Side-chain changes at the interface between an antibody Fv and a cytoplasmic protein

The starting design is an antibody Fv that sits across a loop of its target, a cytoplasmic protein, and reaches the adjoining helices and the C-terminal end of the sequence shown. All structures and effects on binding are computed, and none has been tested by experiment. Residues are numbered sequentially along each chain, without an antibody numbering scheme.

Target sequence: MQTFMPYPEFKKSAKCLDFRRLGKQRVEAMQVHRIVSGKRTEGGWINHPAVRMWWGSQDALAAYHNAMLYEWIYRGYINNMPKIPHAVDYVMPEFIGNKKFHDSHKSNLLNKDFDYYKKFGWSVERDMPYYWPVQ

Starting design: VH: QVHLQQSGAELMKPGASVKISCKATGYTSTDYLMEWVKQRPGHGLEWLGEISPSIGYIHYNEKFKGKATFTTDTSSNTAYMQLSSLTSEDSAVYYCSREEFKTPDQYWGQGTSVTVSS VL: DIVMTQATPSIPVTPGESVSISCRSNKSVVRFGRLYLLYWFLQRPGQSPRLLIFRATNRASGVPDRFSGSGSGTAFTLRISRVEAADVGIYFCLQLSKTLHTFGAGTKLELK

Computed backbone of the complex, before any changes:
């Protein structure tokens, strides 16, 4: 489980993701949003770092999800998922723009599909562990 | 369903290092957090930190950073904690605690007593 | 740091009695998404801790319904109806709302 952000800009991150990551991000971001917004309080995944890093940032996460959804639709894929309403003037979480955070995501995307992601010319260390900005 | 077996009691000299193991048996996955907890006799519990090998996540309680080091061996389903530069304040029972990601299930090892002789 | 306070270190009980154990925090243990990350454990003499209640009100698997958790914000209660001899031990609360997890000092339940 991860909310991939090779770039601080949600739309730019969505535009670079391969088909499999982009499709999965729509679903996973919605699931994390249900937890951090309090709509889901039972079951698992609540203790996962990918969920814990979004505490207090539900509107930013909704914007992330909607960016993934817009890119999915723009690429011409079938969409059955709704947009998530959020405040217009939401605050970005502190990890957005952190170089170590974004570089760790680039490094891991390169490991998932080097042939696809090499075209972006990222100069990052290979095999970086994810930087998990849990509070 | 998951059982955690810790290594046996350790009698150590000041300044030494000790490595405690925590082996998981039963149905196991890699989707978990392993936590380490210290309990001194007659005292409460202190959280030392957590590790998840499948996602490359480690976090230490700042109080124990440099004292405790967490590692795993996924091929043997074993987590380790090393305590360095032992003092009498490190004499305690140490527990591993496993939290699943998929469910709210949690499991505890039986504890490992570490005694640092003066 | 979130400090968890269990003000009562020991409670003497008679089997069949009902008892309540309190836990307070100096900061809210939950507000993000209305999720209360407050847990209760029992440590019987000579044993490791056992999870009783997760997320303030949910009984862990195999825990009898005579155990119940309640509370919100900064104040939480574990209630035990019809105490049994096997319920003796130390009860801890734990907060997970911050990455630094912190325990209460414990409340010992002992037979009169």
């Amino acid at each position: 489980m991860q909310t991939f952000m090779p770039y601080p800009e949600f739309k730019k991150s969505a535009k670079c993701l391969d088909f499999r990551r982009l499709g999965k991000q729509r679903v996973e971001a919605m699931q994390v949003h249900r937890i951090v917004s309090g709509k889901r309080t039972e079951g698992g995944w609540i203790n996962h770092p990918a969920v814990r890093m979004w505490w207090g940032s539900q509107d930013a996460l909704a914007a992330y999800h909607n960016a993934m959804l817009y890119e999915w639709i723009y690429r011409g894929y079938i969409n059955n998922m709704p947009k998530i309403p959020h405040a217009v003037d939401y605050v970005m979480p502190e990890f957005i723009g952190n170089k170590k955070f974004h570089d760790s995501h680039k490094s891991n995307l390169l490991n998932k599909d080097f042939d696809y992601y090499k075209k972006f010319g990222w100069s990052v260390e290979r095999d970086m562990p994810y930087y998990w900005p849990v509070q | 369903q998951v059982h955690l077996q810790q290594s046996g009691a350790e009698l150590m000299k000041p300044g030494a290092s000790v490595k405690i193991s925590c082996k998981a048996t039963g149905y196991t996955s890699t989707d978990y957090l392993m936590e380490w907890v210290k309990q001194r006799p007659g005292h409460g519990l202190e959280w030392l930190g957590e590790i998840s090998p499948s996602i490359g996540y480690i976090h230490y309680n700042e109080k124990f950073k440099g004292k405790a080091t967490f590692t795993t061996d996924t091929s043997s389903n074993t987590a380790y904690m090393q305590l360095s530069s032992l003092t009498s304040e490190d004499s305690a029972v140490y527990y591993c605690s496993r939290e699943e990601f998929k469910t709210p299930d949690q499991y505890w090892g039986q504890g490992t007593s570490v005694t640092v002789s003066s | 740091d979130i400090v968890m306070t269990q003000a009562t270190p020991s409670i003497p009980v008679t089997p069949g009695e009902s008892v309540s154990i309190s836990c307070r925090s100096n900061k809210s243990v939950v507000r993000f998404g209305r999720l209360y990350l407050l847990y209760w454990f029992l440590q019987r003499p000579g044993q490791s801790p056992r999870l009783l209640i997760f997320r303030a009100t949910n009984r862990a698997s195999g825990v009898p319904d005579r155990f119940s958790g309640s509370g919100s914000g900064t104040a939480f209660t574990l209630r035990i109806s019809r105490v049994e001899a096997a319920d003796v031990g130390i009860y801890f609360c734990l907060q997970l709302s911050k990455t630094l997890h912190t325990f209460g000092a414990g409340t010992k339940l002992e037979l009169k």

Heavy-chain Phe101, in CDR-H3, makes a backbone-to-backbone hydrogen bond with target Trp45 and lies against Trp45, Asn47, His48 and Pro49. In CDR-H2, heavy-chain Ile55 and Tyr57 cover target Pro49 and Trp132, while heavy-chain Glu50 forms a salt bridge with target Arg52. Light-chain Phe32 and Leu37, in CDR-L1, rest on target Trp55. Each candidate derives from the best design so far, called the parent sequence.

The predicted outcome of heavy-chain p.Gly56Gln is a gain in binding. Glycine only grazes target Pro129, Tyr130 and Trp132, and glutamine adds merely a marginal contact with Met128. Elsewhere, light-chain Arg31 settles against target Trp55 and light-chain Thr99 loses its hydrogen bond to target Gln135. These contacts do not readily explain the gain. The change is carried forward.

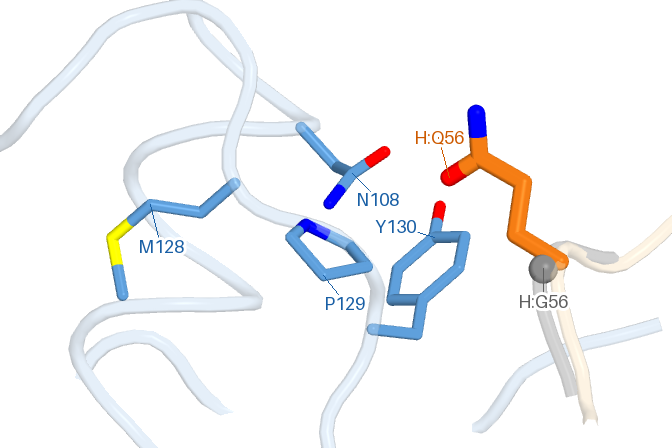
Heavy-chain p.Gly56Gln near target Met128, Pro129 and Tyr130, with the old residue in gray, the new in orange and target residues in blue. Here and below, any dashes link polar atoms that lie close in one sampled model; the text goes by what most predictions agree on, which may be fewer bonds.

The light-chain p.Arg31Lys and p.Ser97Thr variant shows improved binding in the model. Position 31 gives up its contact with target Trp55, which position 97 now brushes. Heavy-chain Ile58 and His59 engage target Gln135, while contacts around target Asn47 are rearranged. The benefit may come from this broader adjustment, and neither change can be credited alone. Both are retained.

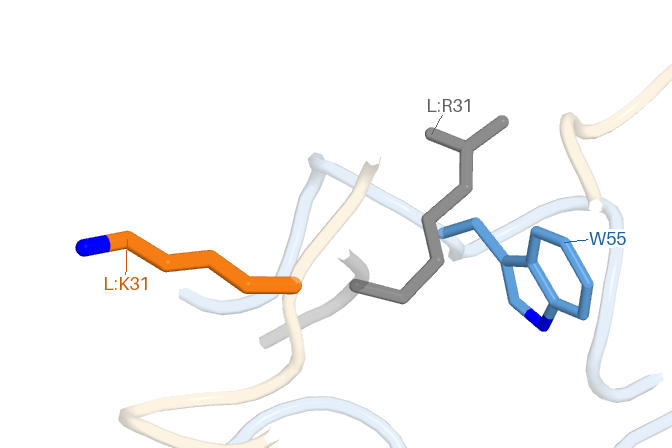
Light-chain p.Arg31Lys beside target Trp55.

For the candidate carrying light-chain p.Arg55Thr and p.Leu96Tyr, predicted association is disfavored relative to the parent sequence. Light-chain Arg55 hydrogen-bonds to the backbone of target Arg40 and Thr41 and leans on Ile46, whereas threonine only skims Ile46. The new tyrosine keeps leucine's contact with target Trp55 and adds Asn47. Threonine is plausibly too short to reach the loop backbone, although the tyrosine may share responsibility. Neither is kept.

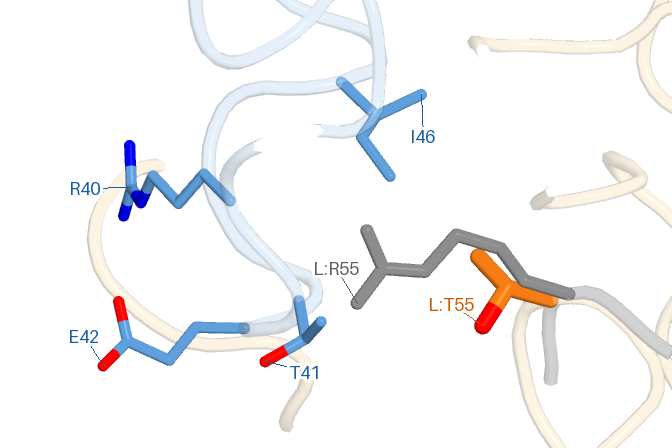
Light-chain p.Arg55Thr with target Arg40, Thr41, Glu42 and Ile46.

Heavy-chain p.Tyr57Thr with light-chain p.Phe32Tyr gives a large predicted regression from the parent sequence. Heavy-chain Tyr57 covers target Pro49, Trp132 and Val134, and light-chain Phe32 occupies a hydrophobic patch of target Ile35, Val36, Ile46 and Trp55. The candidate cannot be placed reliably on the target, so its contacts are unknown. Removing one ring and adding a hydroxyl to the other could each disturb nonpolar packing. Both changes are discarded.

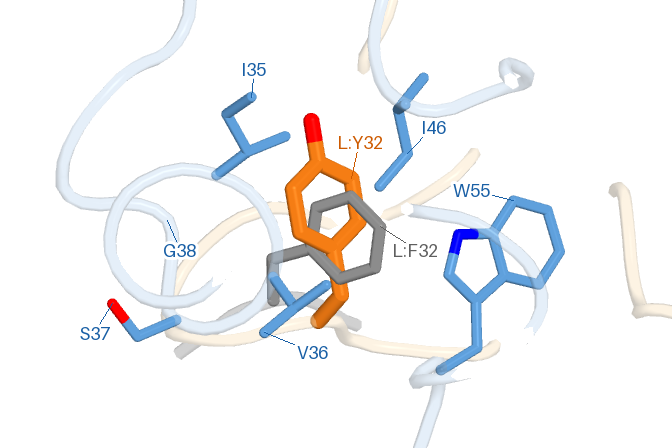
Light-chain p.Phe32Tyr with target Ile35, Val36, Ile46 and Trp55.

The light-chain p.Thr99Arg variant is predicted to be an equivalent binder. Threonine rests against target Gln135, whereas arginine hydrogen-bonds to that residue's backbone and forms a salt bridge with target Glu94. The cost of desolvating and ordering a flexible, charged side chain may offset these interactions. The parent sequence stands.

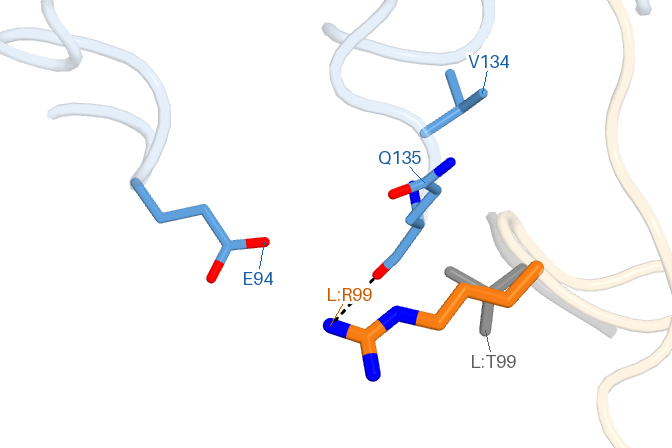
Light-chain p.Thr99Arg with target Glu94, Val134 and Gln135.

The computed outcome of light-chain p.Phe32Ser and p.Leu37Asp is a large loss of binding. Serine hydrogen-bonds to the backbone of target Val36 and Gly56, but of the ring's packing partners it retains only Trp55. Aspartate, like leucine, touches target Trp55, and it also pairs with target Arg52, which loses its salt bridge to heavy-chain Glu50. The candidate thus appears to sacrifice hydrophobic burial while merely exchanging one salt bridge for another, and it is set aside.

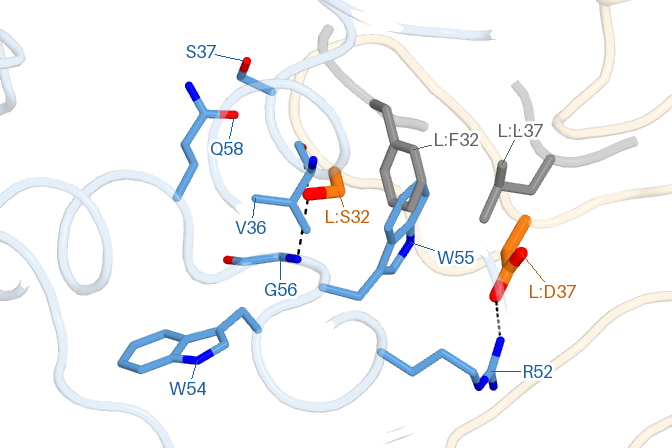
Light-chain p.Phe32Ser and p.Leu37Asp with target Val36, Arg52, Trp55 and Gly56.

The variant combining heavy-chain p.Pro104Asn with light-chain p.Leu35Asn and p.Lys98Phe shows greatly reduced predicted binding. Heavy-chain position 104 shifts from target Gly43 to Gly44 and gains a hydrogen bond to the Trp45 backbone. Light-chain Asn35 scarcely reaches target Gly38 and Thr41, which leucine covers. Light-chain Phe98 keeps target Arg52 and Val134 and adds Trp55, but loses lysine's packing and hydrogen bond with Met53. Any of these losses, or that of proline's rigidity, could contribute. None of the changes is retained.

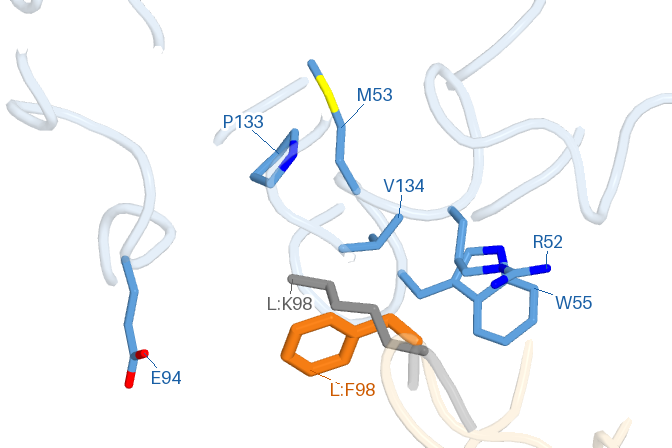
Light-chain p.Lys98Phe with target Arg52, Met53, Trp55 and Val134.

For the candidate carrying heavy-chain p.Tyr57Phe and light-chain p.Thr99Ser, modeled association is favored over the parent sequence. Phenylalanine covers target Pro49, Trp132 and Val134 just as tyrosine does, which suggests that the hydroxyl is dispensable. Serine preserves the contact with target Gln135. Elsewhere, hydrogen bonds to target Gln135 and Met53 disappear, so the contacts leave the gain unexplained. Both changes enter the parent sequence.

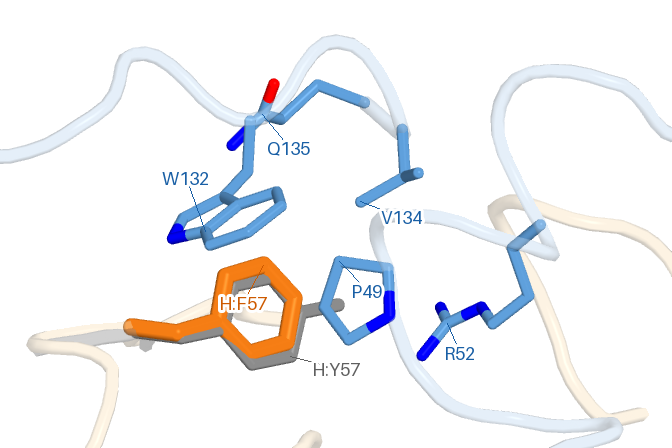
Heavy-chain p.Tyr57Phe with target Pro49, Trp132 and Val134.

Heavy-chain p.Phe101Ile with p.Lys102Arg amounts to a predicted regression. Isoleucine keeps the backbone hydrogen bond with target Trp45 and still touches Trp45 and His48, but no longer reaches Pro49. Heavy-chain Ile55 also loses its packing against target Trp132. Since arginine lies on target Trp45 as lysine does, the missing ring is the likelier cause. The pair is dropped.

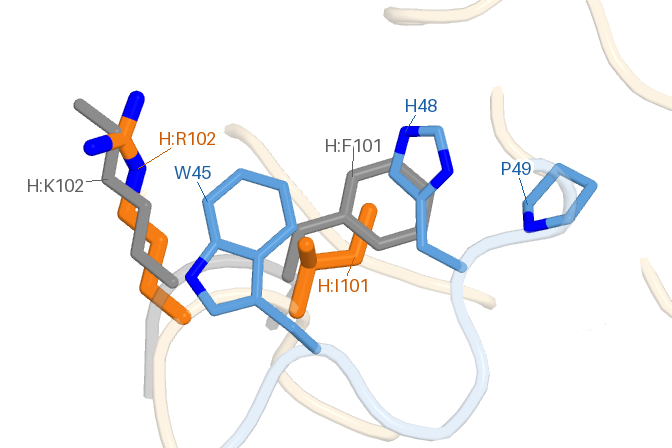
Heavy-chain p.Phe101Ile and p.Lys102Arg with target Trp45, His48 and Pro49.

The candidate with heavy-chain p.Phe57Leu and p.His59Phe and light-chain p.Leu96Tyr is predicted to be a severely impaired binder. In the parent sequence, these positions meet the target's Pro49, Trp132 and Val134 surface, its Gln135 and its Trp55, respectively. No dependable arrangement of the new complex emerges. This again accompanies removal of the ring at heavy-chain position 57, although that change is not isolated. The parent sequence is unaltered.

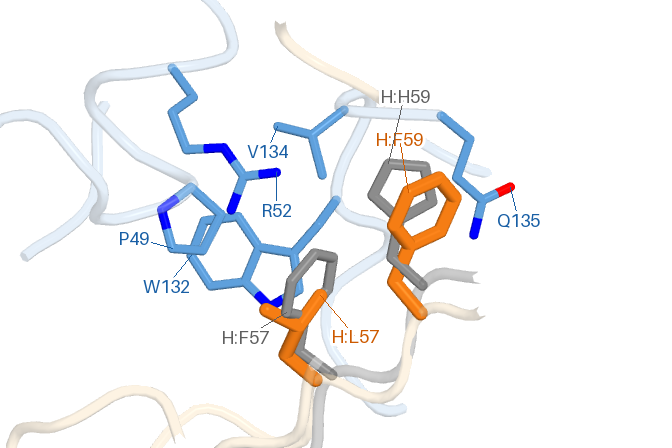
Heavy-chain p.Phe57Leu and p.His59Phe with target Pro49, Trp132, Val134 and Gln135.

The expected outcome of heavy-chain p.Leu33Arg and p.Phe101Gly with light-chain p.Leu35Ile is a large loss of binding. Glycine retains a hydrogen bond to target Trp45 but none of the ring's packing. Arginine keeps leucine's contact with target Asn47 while bringing positive charge near target Arg52, and light-chain position 35 moves from target Thr41 to Gly38. Lost packing and charge repulsion are both plausible causes. The candidate is rejected.

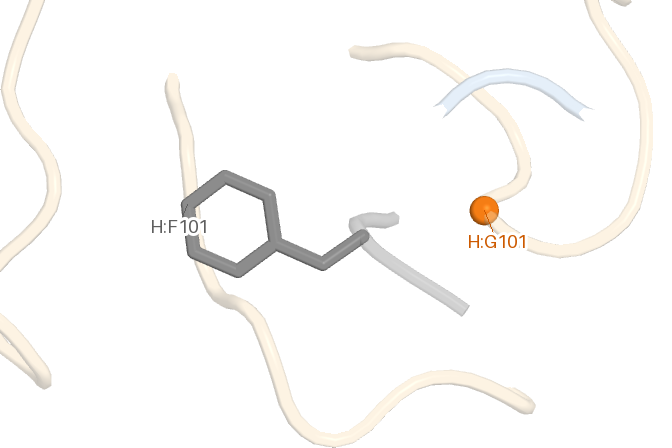
Heavy-chain p.Phe101Gly, with the old binder laid onto the new pose and no target residue close enough to be drawn.

The light-chain p.Leu96Ser variant shows essentially unchanged binding in the model. Serine hardly reaches target Trp55, against which leucine packs, and light-chain Phe32 loses contact with target Ile35. Leucine's packing here therefore seems to contribute little. The change is not adopted.

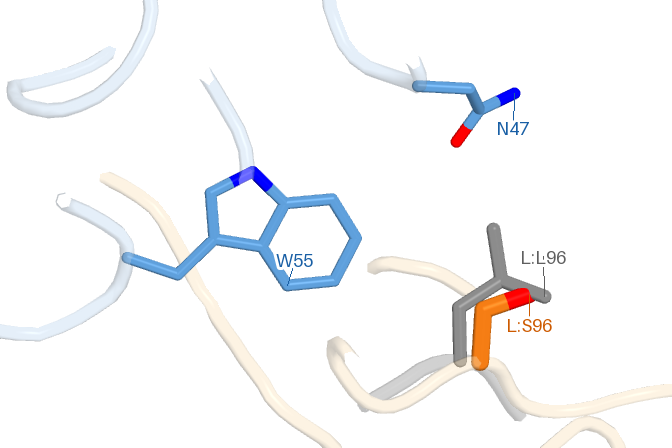
Light-chain p.Leu96Ser with target Asn47 and Trp55.

For the candidate carrying heavy-chain p.Glu99Gln and light-chain p.Gly33Val, predicted association is strongly disfavored. Glutamine preserves the hydrogen bond to target Asn47 but loses glutamate's packing there, along with its charge. Valine touches target Gly38 but lacks glycine's backbone-to-backbone hydrogen bond with target Ser37. A branched side chain may prevent the close approach that glycine allows, though the two changes cannot be separated. Neither is carried forward.

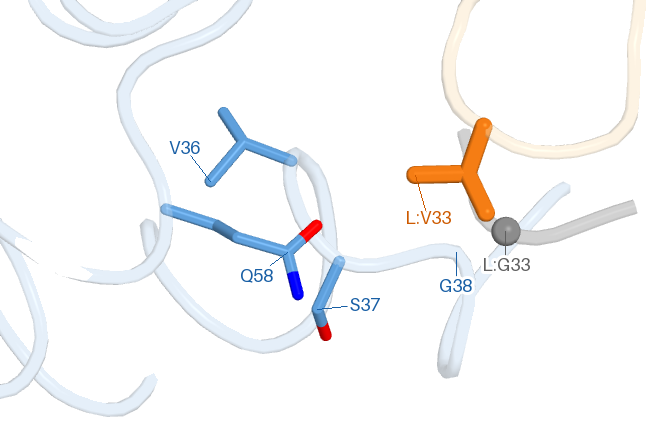
Light-chain p.Gly33Val with target Val36, Ser37, Gly38 and Gln58.

Light-chain p.Phe32Leu, p.Arg55Lys and p.Leu96Arg together give a predicted improvement on the parent sequence. Light-chain Leu32 loses target Ile35 but still covers Val36, Ile46 and Trp55, suggesting that this patch accepts a nonpolar side chain without a ring. Light-chain Lys55 keeps the hydrogen bond to the target Thr41 backbone, though not arginine's packing there. Light-chain Arg96 remains against target Trp55, where a cation–π interaction is conceivable, and light-chain Phe54 gains contact with target Glu42. All three changes are kept.

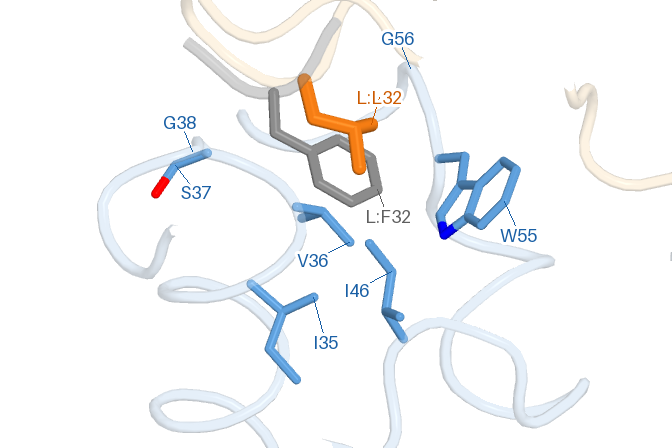
Light-chain p.Phe32Leu with target Ile35, Val36, Ile46 and Trp55.

The reversion light-chain p.Lys55Arg yields a binder computed to be equivalent. Both residues donate a hydrogen bond to the target Thr41 backbone, and the contact between light-chain Phe54 and target Glu42 disappears without evident cost. The preceding gain therefore probably arises from light-chain position 32, position 96 or both. Lysine stays.

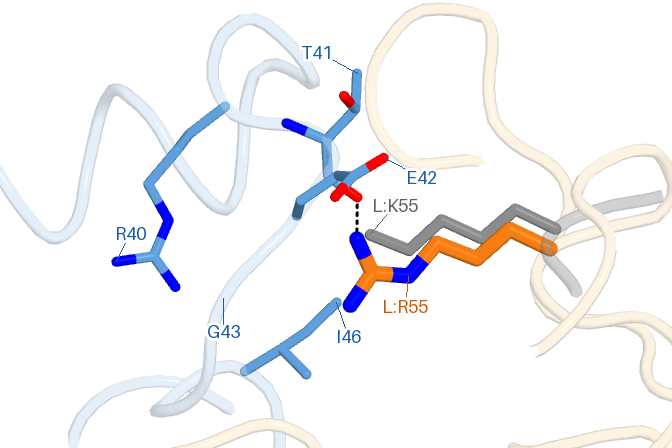
Light-chain p.Lys55Arg with target Arg40, Thr41, Glu42 and Ile46.

The predicted outcome of heavy-chain p.Lys102Arg is no real change in binding. Either long, cationic side chain lies against target Trp45. Although the parent sequence now differs, this supports attributing the earlier paired loss to heavy-chain p.Phe101Ile. The change is not retained.

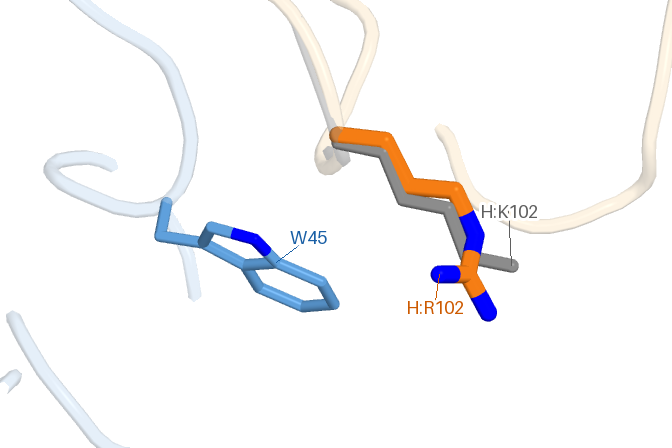
Heavy-chain p.Lys102Arg beside target Trp45.

The best design overall carries heavy-chain p.Gly56Gln and p.Tyr57Phe with light-chain p.Arg31Lys, p.Phe32Leu, p.Arg55Lys, p.Leu96Arg, p.Ser97Thr and p.Thr99Ser. Its predicted binding is far better than that of the starting design, and its interface is modeled with confidence.

Final design: VH: QVHLQQSGAELMKPGASVKISCKATGYTSTDYLMEWVKQRPGHGLEWLGEISPSIQFIHYNEKFKGKATFTTDTSSNTAYMQLSSLTSEDSAVYYCSREEFKTPDQYWGQGTSVTVSS VL: DIVMTQATPSIPVTPGESVSISCRSNKSVVKLGRLYLLYWFLQRPGQSPRLLIFKATNRASGVPDRFSGSGSGTAFTLRISRVEAADVGIYFCLQRTKSLHTFGAGTKLELK

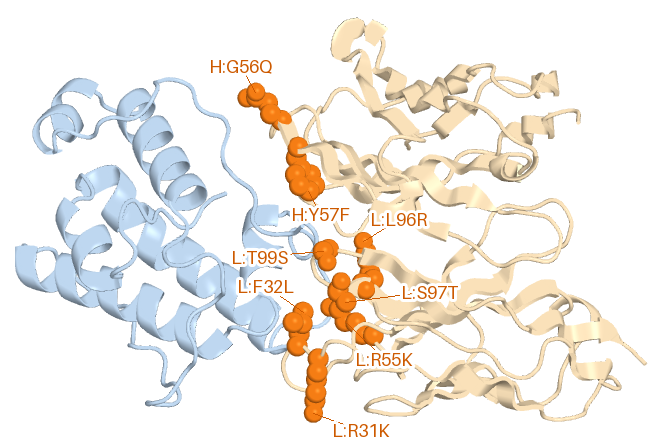
The whole final complex, with the target in pale blue, the binder in pale orange and side chains that differ from the start as orange spheres.

Against this target, the predictions favor nonpolar cover of three neighboring surfaces, though most of the evidence comes from combined changes. They favor phenylalanine at heavy-chain position 101 over target Trp45, His48 and Pro49, and an aromatic ring at heavy-chain position 57 over target Pro49, Trp132 and Val134. Around target Trp55, they favor hydrophobic residues such as leucine at light-chain positions 32 and 37. The preferred designs also keep lysine or arginine at light-chain position 55 to reach the target Thr41 backbone, glycine at light-chain position 33, and heavy-chain Glu50 and Glu99 facing target Arg52 and Asn47. Glutamine is favored over glycine at heavy-chain position 56, despite little direct contact.

Light-chain positions 96 and 99 tolerate both serine and arginine, and heavy-chain position 102 accepts either lysine or arginine. The predictions argue against removing the two heavy-chain rings, placing polar groups at the hydrophobic CDR-L1 contacts, or introducing positive charge at heavy-chain position 33 near target Arg52. They give no reason to trade established packing for an added hydrogen bond or salt bridge.